# Nanobody design against a helical patch on a nucleotidyltransferase substrate binding protein

The binder covered a patch of helix ends and connecting loops on a nucleotidyltransferase substrate binding protein from Deinococci, possibly one domain of the full protein. This surface combined glutamates, small hydrophobic side chains and exposed backbone. All structures and effects on binding were computed, with a model judging each predicted interface, and none was measured.

Target sequence: MDRLAQRISIAHRALETLAELPLGSSADTVIRDAAIQRFEYTLEAVWKAAQLYFRECEGIDLASPKSPKGVVRACYEVGILTEAEGRWGMQMVDDRNSTAHTYNEELAKAIFSRLPEHLALMRRLLEALGRNA

Starting nanobody (VHH): EVQLVESGGGLVQAGESLRLSCAASGSISSYAFLGWYRQPPGKQREGVAAIFSGDELYYAESVKGRFAISKANAKNTVYLQMNSLRPEDTAVYYCKVAEDSKQYWGQGTQVTVSS

A model of the two together, with the target as the first chain:
């Protein structure tokens, strides 16, 4: 359990770096690019915490090569997220996959506009992992 | 709410087989997760086998090739066929189903494998 608590703490610290940016309105490209980058590494940290949760709390090894969508799906299937939260998580993974193409201005703006909801979901997921640990 | 009742456990010799059943009080076709877990003496509960949605199967490495999970929706029952049993398979076996942040556990059935 020490390892899971540590992973959750790491993910929470990453999440706070995203949360401190002004996400609720239009922002210059510097702020938007920073927010998208922080979203990328925050989701990576949340993903690692979820995989460790499965290993340590469910006794299920989702080790490579379970996809990010597969981990989100597993979270709602085993009962740590609602189905609705899992469905929103699929959108979040799609946005993460699309960050490789944010040289496209319209895509970058679209992803940025969804970051407040992604932030809320990632916070909810970390809380759920901690409660079920 | 669903009730789960495991059966089929017992005392067997190494190398023998057992088939565990988990009878649900309601439809299992609506659950996104059906699984078997075990708790060996003095250890944490661990996942053994599971059926995820889309009939995707999971097996713990220690049981792969020896155990098989299946279900019969018409009977609202989940099964675990356990072949080539070993003393280290000794544990209380639990059934779990889950959907929409709700988890339901059975009370467990003891499996003891003597050498």
């Amino acid at each position: 359990m020490d390892r899971l608590a540590q992973r959750i703490s790491i993910a929470h610290r990453a999440l706070e770096t995203l949360a401190e940016l002004p996400l609720g309105s239009s922002a210059d490209t510097v702020i938007r690019d920073a927010a998208i980058q922080r979203f990328e590494y925050t989701l990576e940290a949340v993903w690692k915490a979820a995989q460790l949760y499965f290993r340590e709390c469910e006794g299920i090894d989702l080790a490579s090569p379970k996809s990010p969508k597969g981990v989100v799906r597993a979270c709602y299937e085993v009962g740590i997220l609602t189905e609705a939260e899992g469905r929103w998580g699929m959108q979040m993974v799609d946005d993460r996959n699309s960050t490789a193409h944010t040289y496209n201005e319209e895509l970058a703006k679209a992803i940025f506009s969804r970051l407040p909801e992604h932030l809320a979901l990632m916070r909810r997921l970390l809380e759920a992992l901690g409660r079920n640990a | 709410e669903v009730q789960l009742v495991e059966s089929g456990g017992g005392l067997v010799q190494a190398g023998e087989s057992l088939r565990l059943s988990c009878a649900a009080s309601g439809s299992i076709s609506s659950y996104a997760f059906l699984g078997w877990y075990r708790q060996p003496p003095g250890k944490q509960r661990e996942g053994v086998a599971a059926i995820f949605s889309g009939d995707e199967l999971y097996y713990a490495e220690s049981v792969k090739g020896r155990f098989a999970i299946s279900k019969a929706n018409a009977k609202n029952t989940v099964y675990l066929q356990m072949n080539s049993l070993r003393p280290e398979d000794t544990a209380v076996y639990y059934c779990k189903v889950a959907e929409d942040s709700k988890q339901y556990w059975g009370q467990g059935t003891q499996v003891t494998v003597s050498s």

Numbering runs sequentially along each chain, not by an antibody scheme.

At the start, the nanobody's CDR1 and CDR2 gathered around target Glu77 and Val78, while CDR3 followed the target loop from Gly79 to Thr82. Binder Tyr37, in the framework, and Lys96 both engaged target Glu58. Each candidate was made from the best design so far, called the parent sequence, and compared with it.

## 1. A32N/F33G/D100N

Predicted affinity increased with these three changes. In CDR1, Ala32 had rested on target Glu77, whereas Asn32 packed against target Tyr76 and hydrogen-bonded to its backbone. Gly33 gave up the phenylalanine's packing on target Glu77 and Val78. In CDR3, Asn100 kept the aspartate's contacts with target Thr82 and the Glu83 backbone, and losing a negative charge beside that glutamate may have helped.

Elsewhere, binder Gln103 traded its hydrogen bond to target Asn132 for bonds to Tyr53 and Glu58. Binder Glu56 lost a salt bridge to target Lys66 and lay near the like-charged Glu77. No single change could be credited, and all three were carried forward.

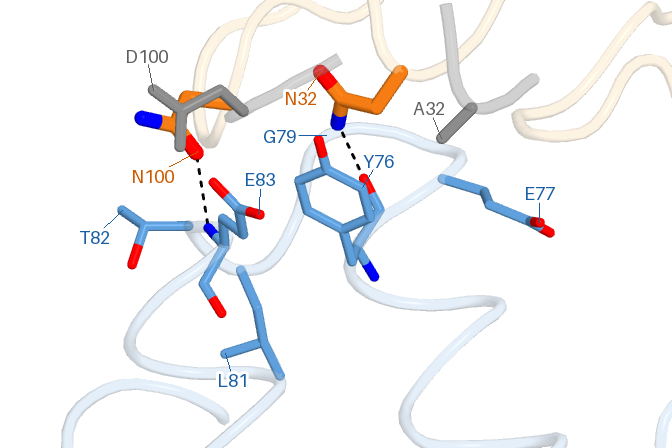
D100N and A32N near target Tyr76, Glu77, Thr82 and Glu83, with old side chains in gray, new ones in orange and target residues in blue. In every panel, a dashed line is a polar contact in that particular model; some don't hold up in repeat predictions, and the text doesn't count them.

## 2. E56M/Y58Q/S101T

This candidate was expected to be a far weaker binder. It could not be placed reliably on the target, so only the old contacts offered clues. In CDR2, Met56 removed the charge near target Glu77, but Gln58 replaced a ring that had packed on target Ile60. In CDR3, Thr101 added a branch where serine lay against target Leu81 and Thr82. Lost packing or crowding may have outweighed any electrostatic relief, and the parent sequence was retained.

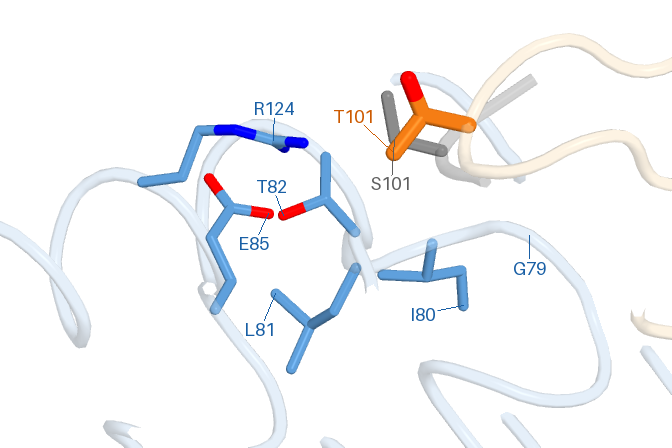
S101T beside target Gly79, Ile80, Leu81 and Thr82.

## 3. G33N/K96D

The pair was predicted to be strongly deleterious and yielded no dependable complex. Gly33 in CDR1 had only grazed target Glu77, but Lys96 in CDR3 had formed a salt bridge with target Glu58 and a hydrogen bond to the Val78 backbone. Aspartate could supply neither and would face a like charge. That was the likelier cause, although Asn33 was not tested separately. Both changes were dropped.

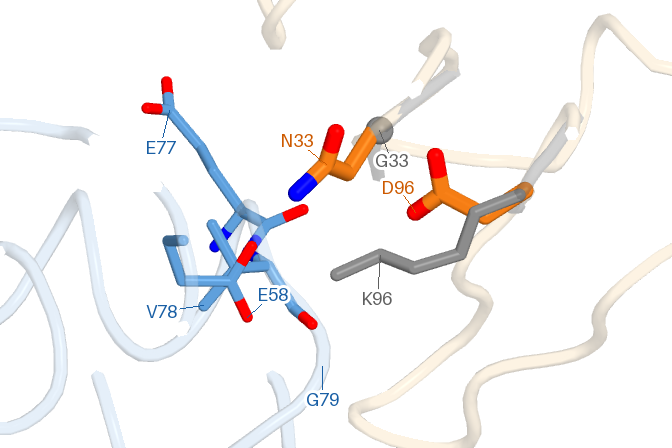
G33N/K96D laid onto the parent's pose, near target Glu58, Glu77 and Val78.

## 4. S53D/A98E

Predicted affinity decreased sharply, and the binding mode became uncertain. In the parent sequence, Ser53 in CDR2 made only marginal contact with target Glu77, and Ala98 in CDR3 packed on target Val78. Two new carboxylates near an acidic surface probably invited repulsion, and glutamate was also a bulky, polar partner for valine. Neither was kept.

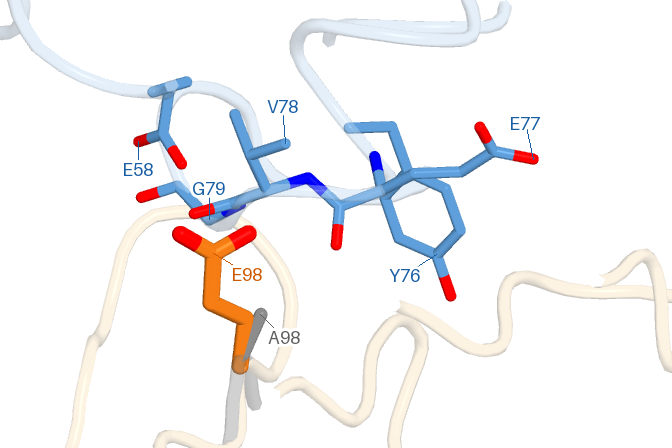
A98E laid onto the parent's pose, with target Glu58, Glu77 and Val78.

## 5. F52Y/A98K

These changes were expected to reduce affinity greatly, and no convincing pose emerged. Tyr52 added a hydroxyl to the CDR2 ring that had packed on target Glu77, while Lys98 replaced the methyl group resting on target Val78. Positive charge might seem suited to this acidic patch, but a long, charged side chain may not have fitted beside the valine. The hydroxyl could also have contributed. The parent sequence stood.

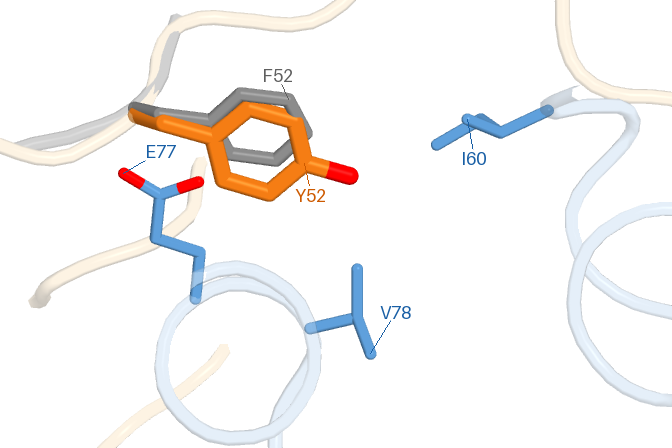
F52Y laid onto the parent's pose, among target Ile60, Glu77 and Val78.

## 6. N100Y/Q103N

With both changes in CDR3, the modelled interface deteriorated severely and lost any well-defined pose. Asn100 had packed on target Thr82 and bonded to the Glu83 backbone, an arrangement that a large ring might disrupt. Gln103 had hydrogen-bonded to target Tyr53, Glu58 and the Val78 backbone while touching Gly79 and Asn132. Asparagine, one methylene shorter, may have fallen short of those partners. The candidate was set aside.

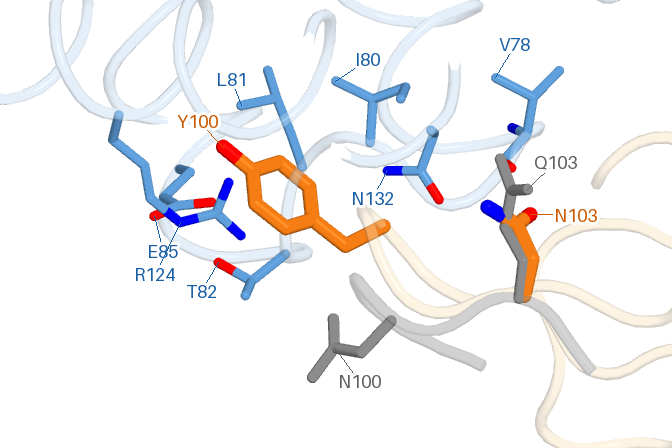
N100Y/Q103N laid onto the parent's pose, near target Val78, Thr82 and Asn132.

## 7. S53N/A98S

A much weaker binder was predicted, with no trustworthy placement on the target. Asn53 enlarged a CDR2 side chain at the edge of target Glu77, and Ser98 put a hydroxyl where alanine had met target Val78. Since serine is small, polarity might have mattered at position 98 as well as size, though Asn53 could equally have been responsible. The parent sequence was unchanged.

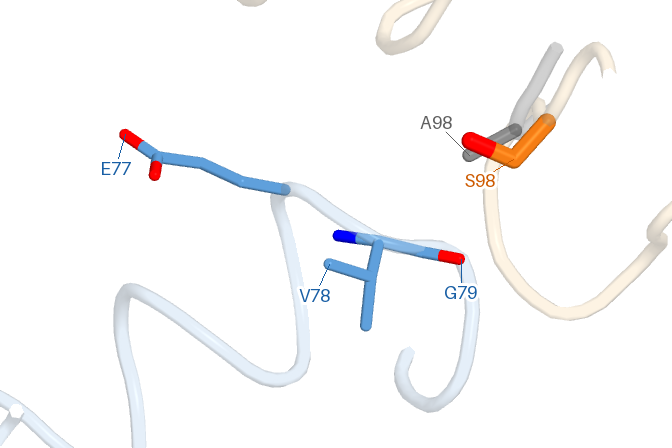
A98S next to target Glu77, Val78 and Gly79.

## 8. F52P/K96M

This combination was expected to reduce affinity drastically, leaving the pose unresolved. Pro52 removed the ring lying on target Glu77 and constrained the CDR2 backbone. Met96 retained much of lysine's length but lacked the ammonium group that bound target Glu58 and the Val78 backbone. Either loss could have been enough, and neither change was adopted.

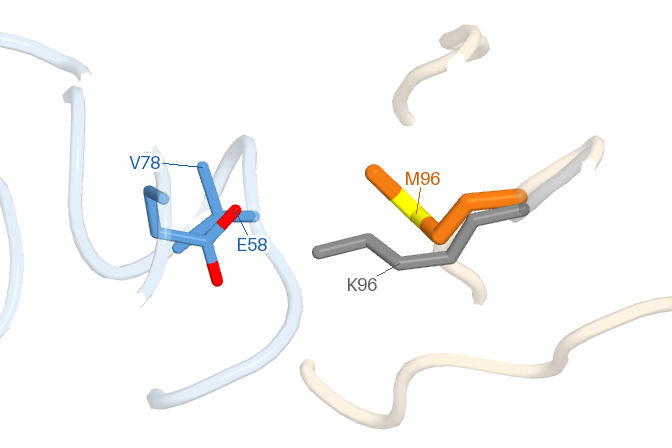
K96M laid onto the parent's pose, facing target Glu58 and Val78.

## 9. K102R

The change was predicted to be neutral. Lysine and arginine at this CDR3 position both only brushed target Gly79, so exchanging one positive side chain for another had little to act on. Lys102 stayed.

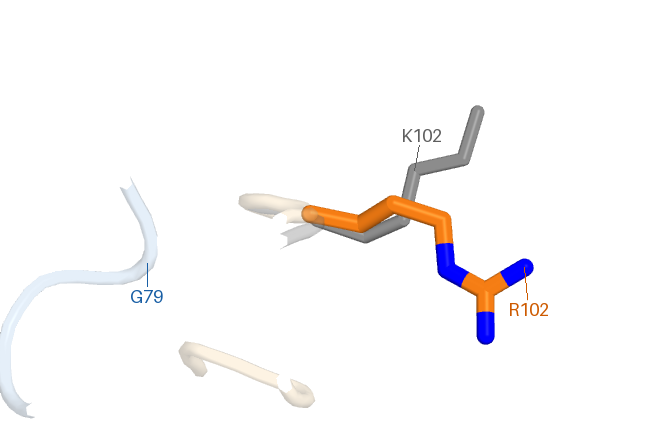
K102R near target Gly79.

## 10. F52L/S101G

The modelled interface improved with this pair. Leu52 preserved the CDR2 packing on target Glu77. In CDR3, Ser101 had packed on target Leu81 and Thr82, whereas Gly101 formed a backbone-to-backbone hydrogen bond with Leu81, perhaps because glycine allowed a closer approach.

Binder Asn32 gained a hydrogen bond to target Tyr76, and binder Gly33 and Gly47 made backbone bonds with target Glu77 and Cys57, respectively. Binder Glu56 no longer lay close to target Glu77, while binder Gln103 lost its bonds to target Tyr53 and Glu58. The gain may therefore have reflected a broad resettling. Both changes entered the parent sequence.

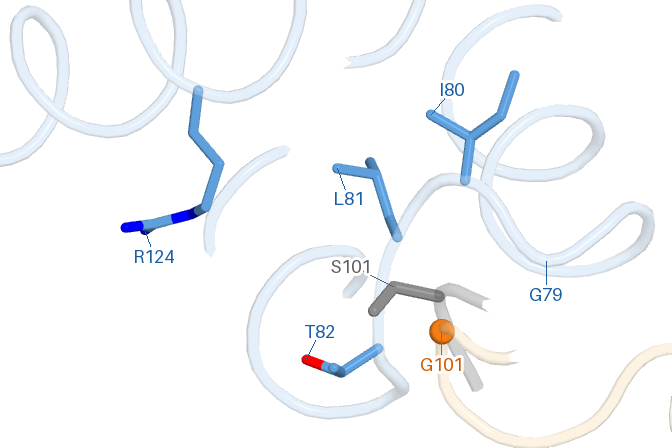
S101G along target Gly79, Ile80, Leu81 and Thr82.

## 11. N100H/Q103E

Predicted affinity fell steeply, and the complex could not be modelled with confidence. His100 introduced a ring where asparagine had fitted against target Thr82 and the Glu83 backbone. Gln103 had packed on target Gly79 and bonded to Asn132 and the Val78 backbone. Glutamate matched its shape but could not donate a hydrogen bond to a backbone carbonyl, and it brought negative charge toward an acidic surface. These were plausible but inseparable costs, and the pair was discarded.

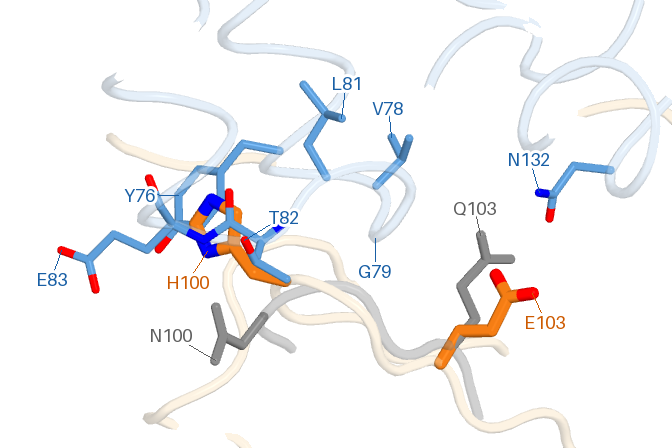
N100H/Q103E laid onto the parent's pose, with target Val78, Thr82, Glu83 and Asn132.

## 12. Y58H

This single CDR2 change was expected to enhance affinity. Histidine packed on target Ile60 as tyrosine had, and binder Ala50 now reached that isoleucine too. The smaller ring may have let the surfaces settle closer while keeping a flat packing face, which the earlier glutamine lacked. His58 was carried forward.

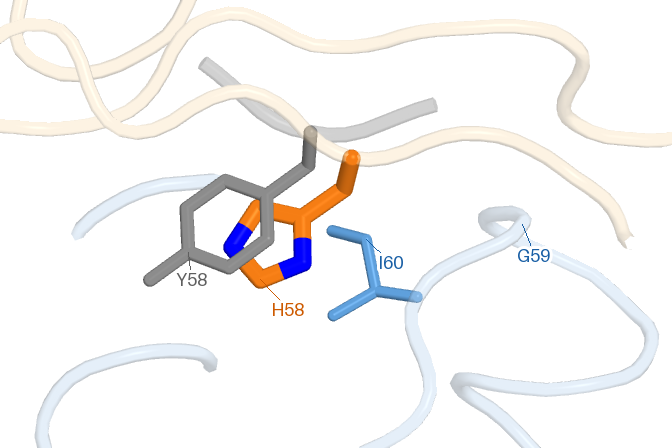
Y58H beside target Gly59 and Ile60.

## 13. K102R

On the updated parent sequence, this change again left predicted affinity essentially the same. Both side chains remained at the fringe of target Gly79, and lysine was retained.

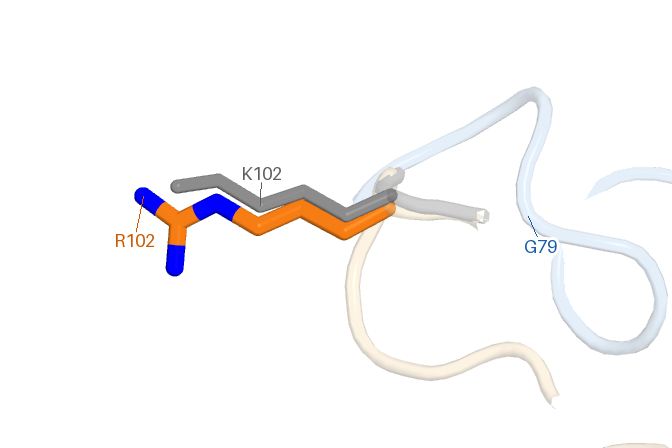
K102R in the updated background, near target Gly79.

## 14. Y59T/N100T

The candidate was expected to be a weaker binder. In CDR2, Thr59 made as little contact with target Gly59 as tyrosine had. Thr100 kept the bond to the target Glu83 backbone and extended its packing from Thr82 to Tyr76 and Glu83, while binder Gln103 gained a bond to the target Val78 backbone. These added contacts did not explain the decline, and the changes were not kept.

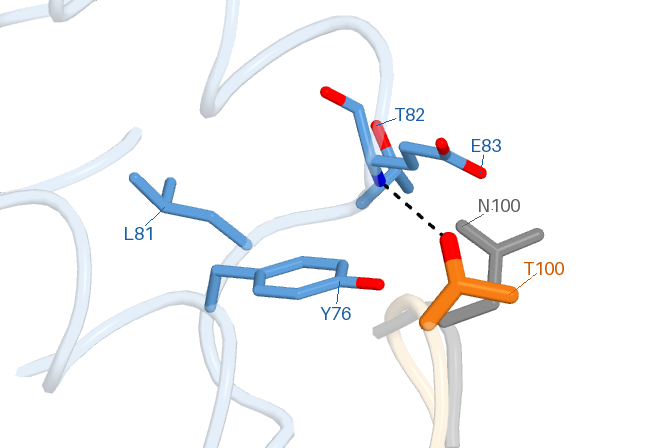
N100T among target Tyr76, Leu81, Thr82 and Glu83.

## 15. L52F/G54D

Together, these CDR2 changes were predicted to be beneficial. Leu52 had packed on target Ile60 and Glu77, and the restored phenylalanine also reached Ala74. Neither glycine nor aspartate at position 54 had a consistent target contact. Binder Gly33 gained another hydrogen bond to target Glu77, although binder Ala50 lost its packing on target Ile60 and binder Gly101 its bond to target Leu81. Broader packing by the ring was a reasonable explanation, but Asp54 might have influenced the loop's shape. Both were carried forward.

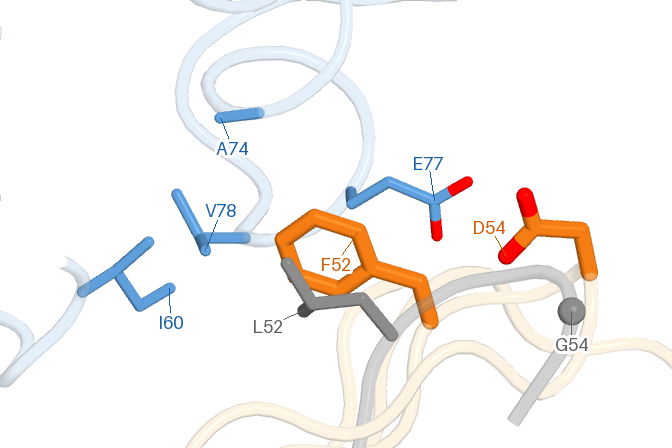
L52F/G54D with target Ile60, Ala74, Glu77 and Val78.

## 16. A98G/G101L

The modelled interface deteriorated greatly with these CDR3 changes. Gly98 lost alanine's packing on target Val78. Where Gly101 had only skimmed the target loop, Leu101 packed on Ile80, Leu81 and Thr82 and made a backbone bond with Gly79. Binder Gln103, meanwhile, lost its packing on target Gly79. The missing methyl group, or displacement of CDR3 by leucine, may have outweighed the new contacts. The parent sequence was kept.

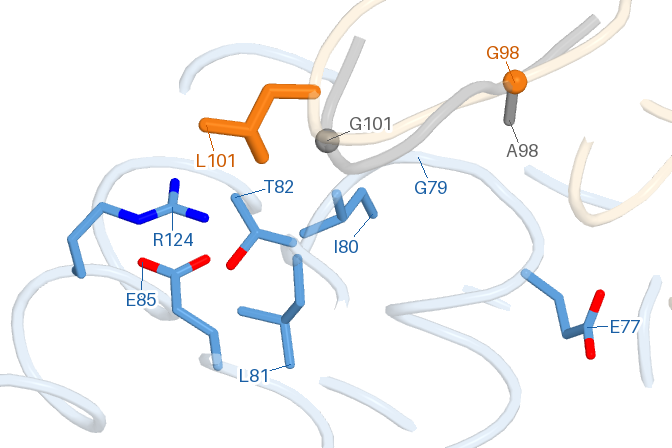
G101L and A98G along target Glu77, Gly79, Ile80, Leu81 and Thr82.

## The final design and the target's preferences

Candidate 15 was the best design overall. It differed from the start by A32N/F33G/G54D/Y58H/D100N/S101G, had a confidently modelled interface and was expected to be a far stronger binder.

Final nanobody: EVQLVESGGGLVQAGESLRLSCAASGSISSYNGLGWYRQPPGKQREGVAAIFSDDELHYAESVKGRFAISKANAKNTVYLQMNSLRPEDTAVYYCKVAENGKQYWGQGTQVTVSS

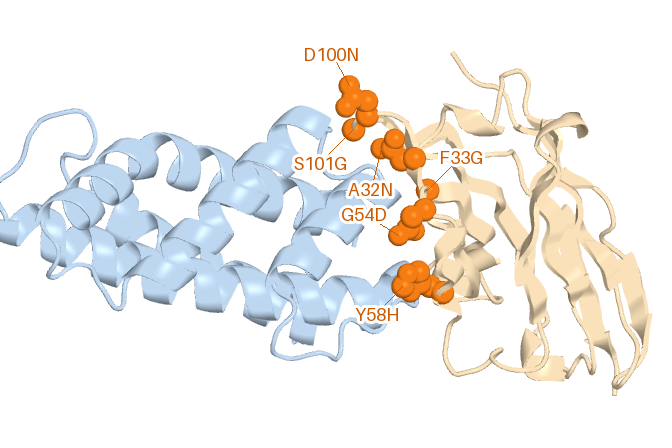
The final complex, with the target in pale blue, the binder in pale orange and side chains that differ from the start as orange spheres.

The predictions favored hydrogen bonding to the target's glutamates and exposed backbone, supported by close packing. Binder Lys96 supplied a positive charge for target Glu58 and a donor for the Val78 backbone, with binder Tyr37 also bonding to Glu58. Binder Asn32, Gly33 and Ser53 engaged target Tyr76 and Glu77, and binder Gly47 paired with the target Cys57 backbone. Neutral amides suited binder positions 100, against target Thr82 and Glu83, and 103, against target Gly79 and Asn132.

For packing, the predictions favored a nonpolar residue at binder position 52, with phenylalanine spanning target Ile60, Ala74 and Glu77. They also favored histidine at 58 against target Ile60, alanine at 98 against target Val78, and little or no side chain at 101. Position 102 accepted lysine or arginine.

The modelled results argued against replacing binder Lys96 or Ala98, adding acidic groups at 53 or 103, placing rings at 100, or enlarging 101. Those warnings all came from combined changes, so individual blame remained uncertain, and Y58H was the only predicted gain isolated to one residue.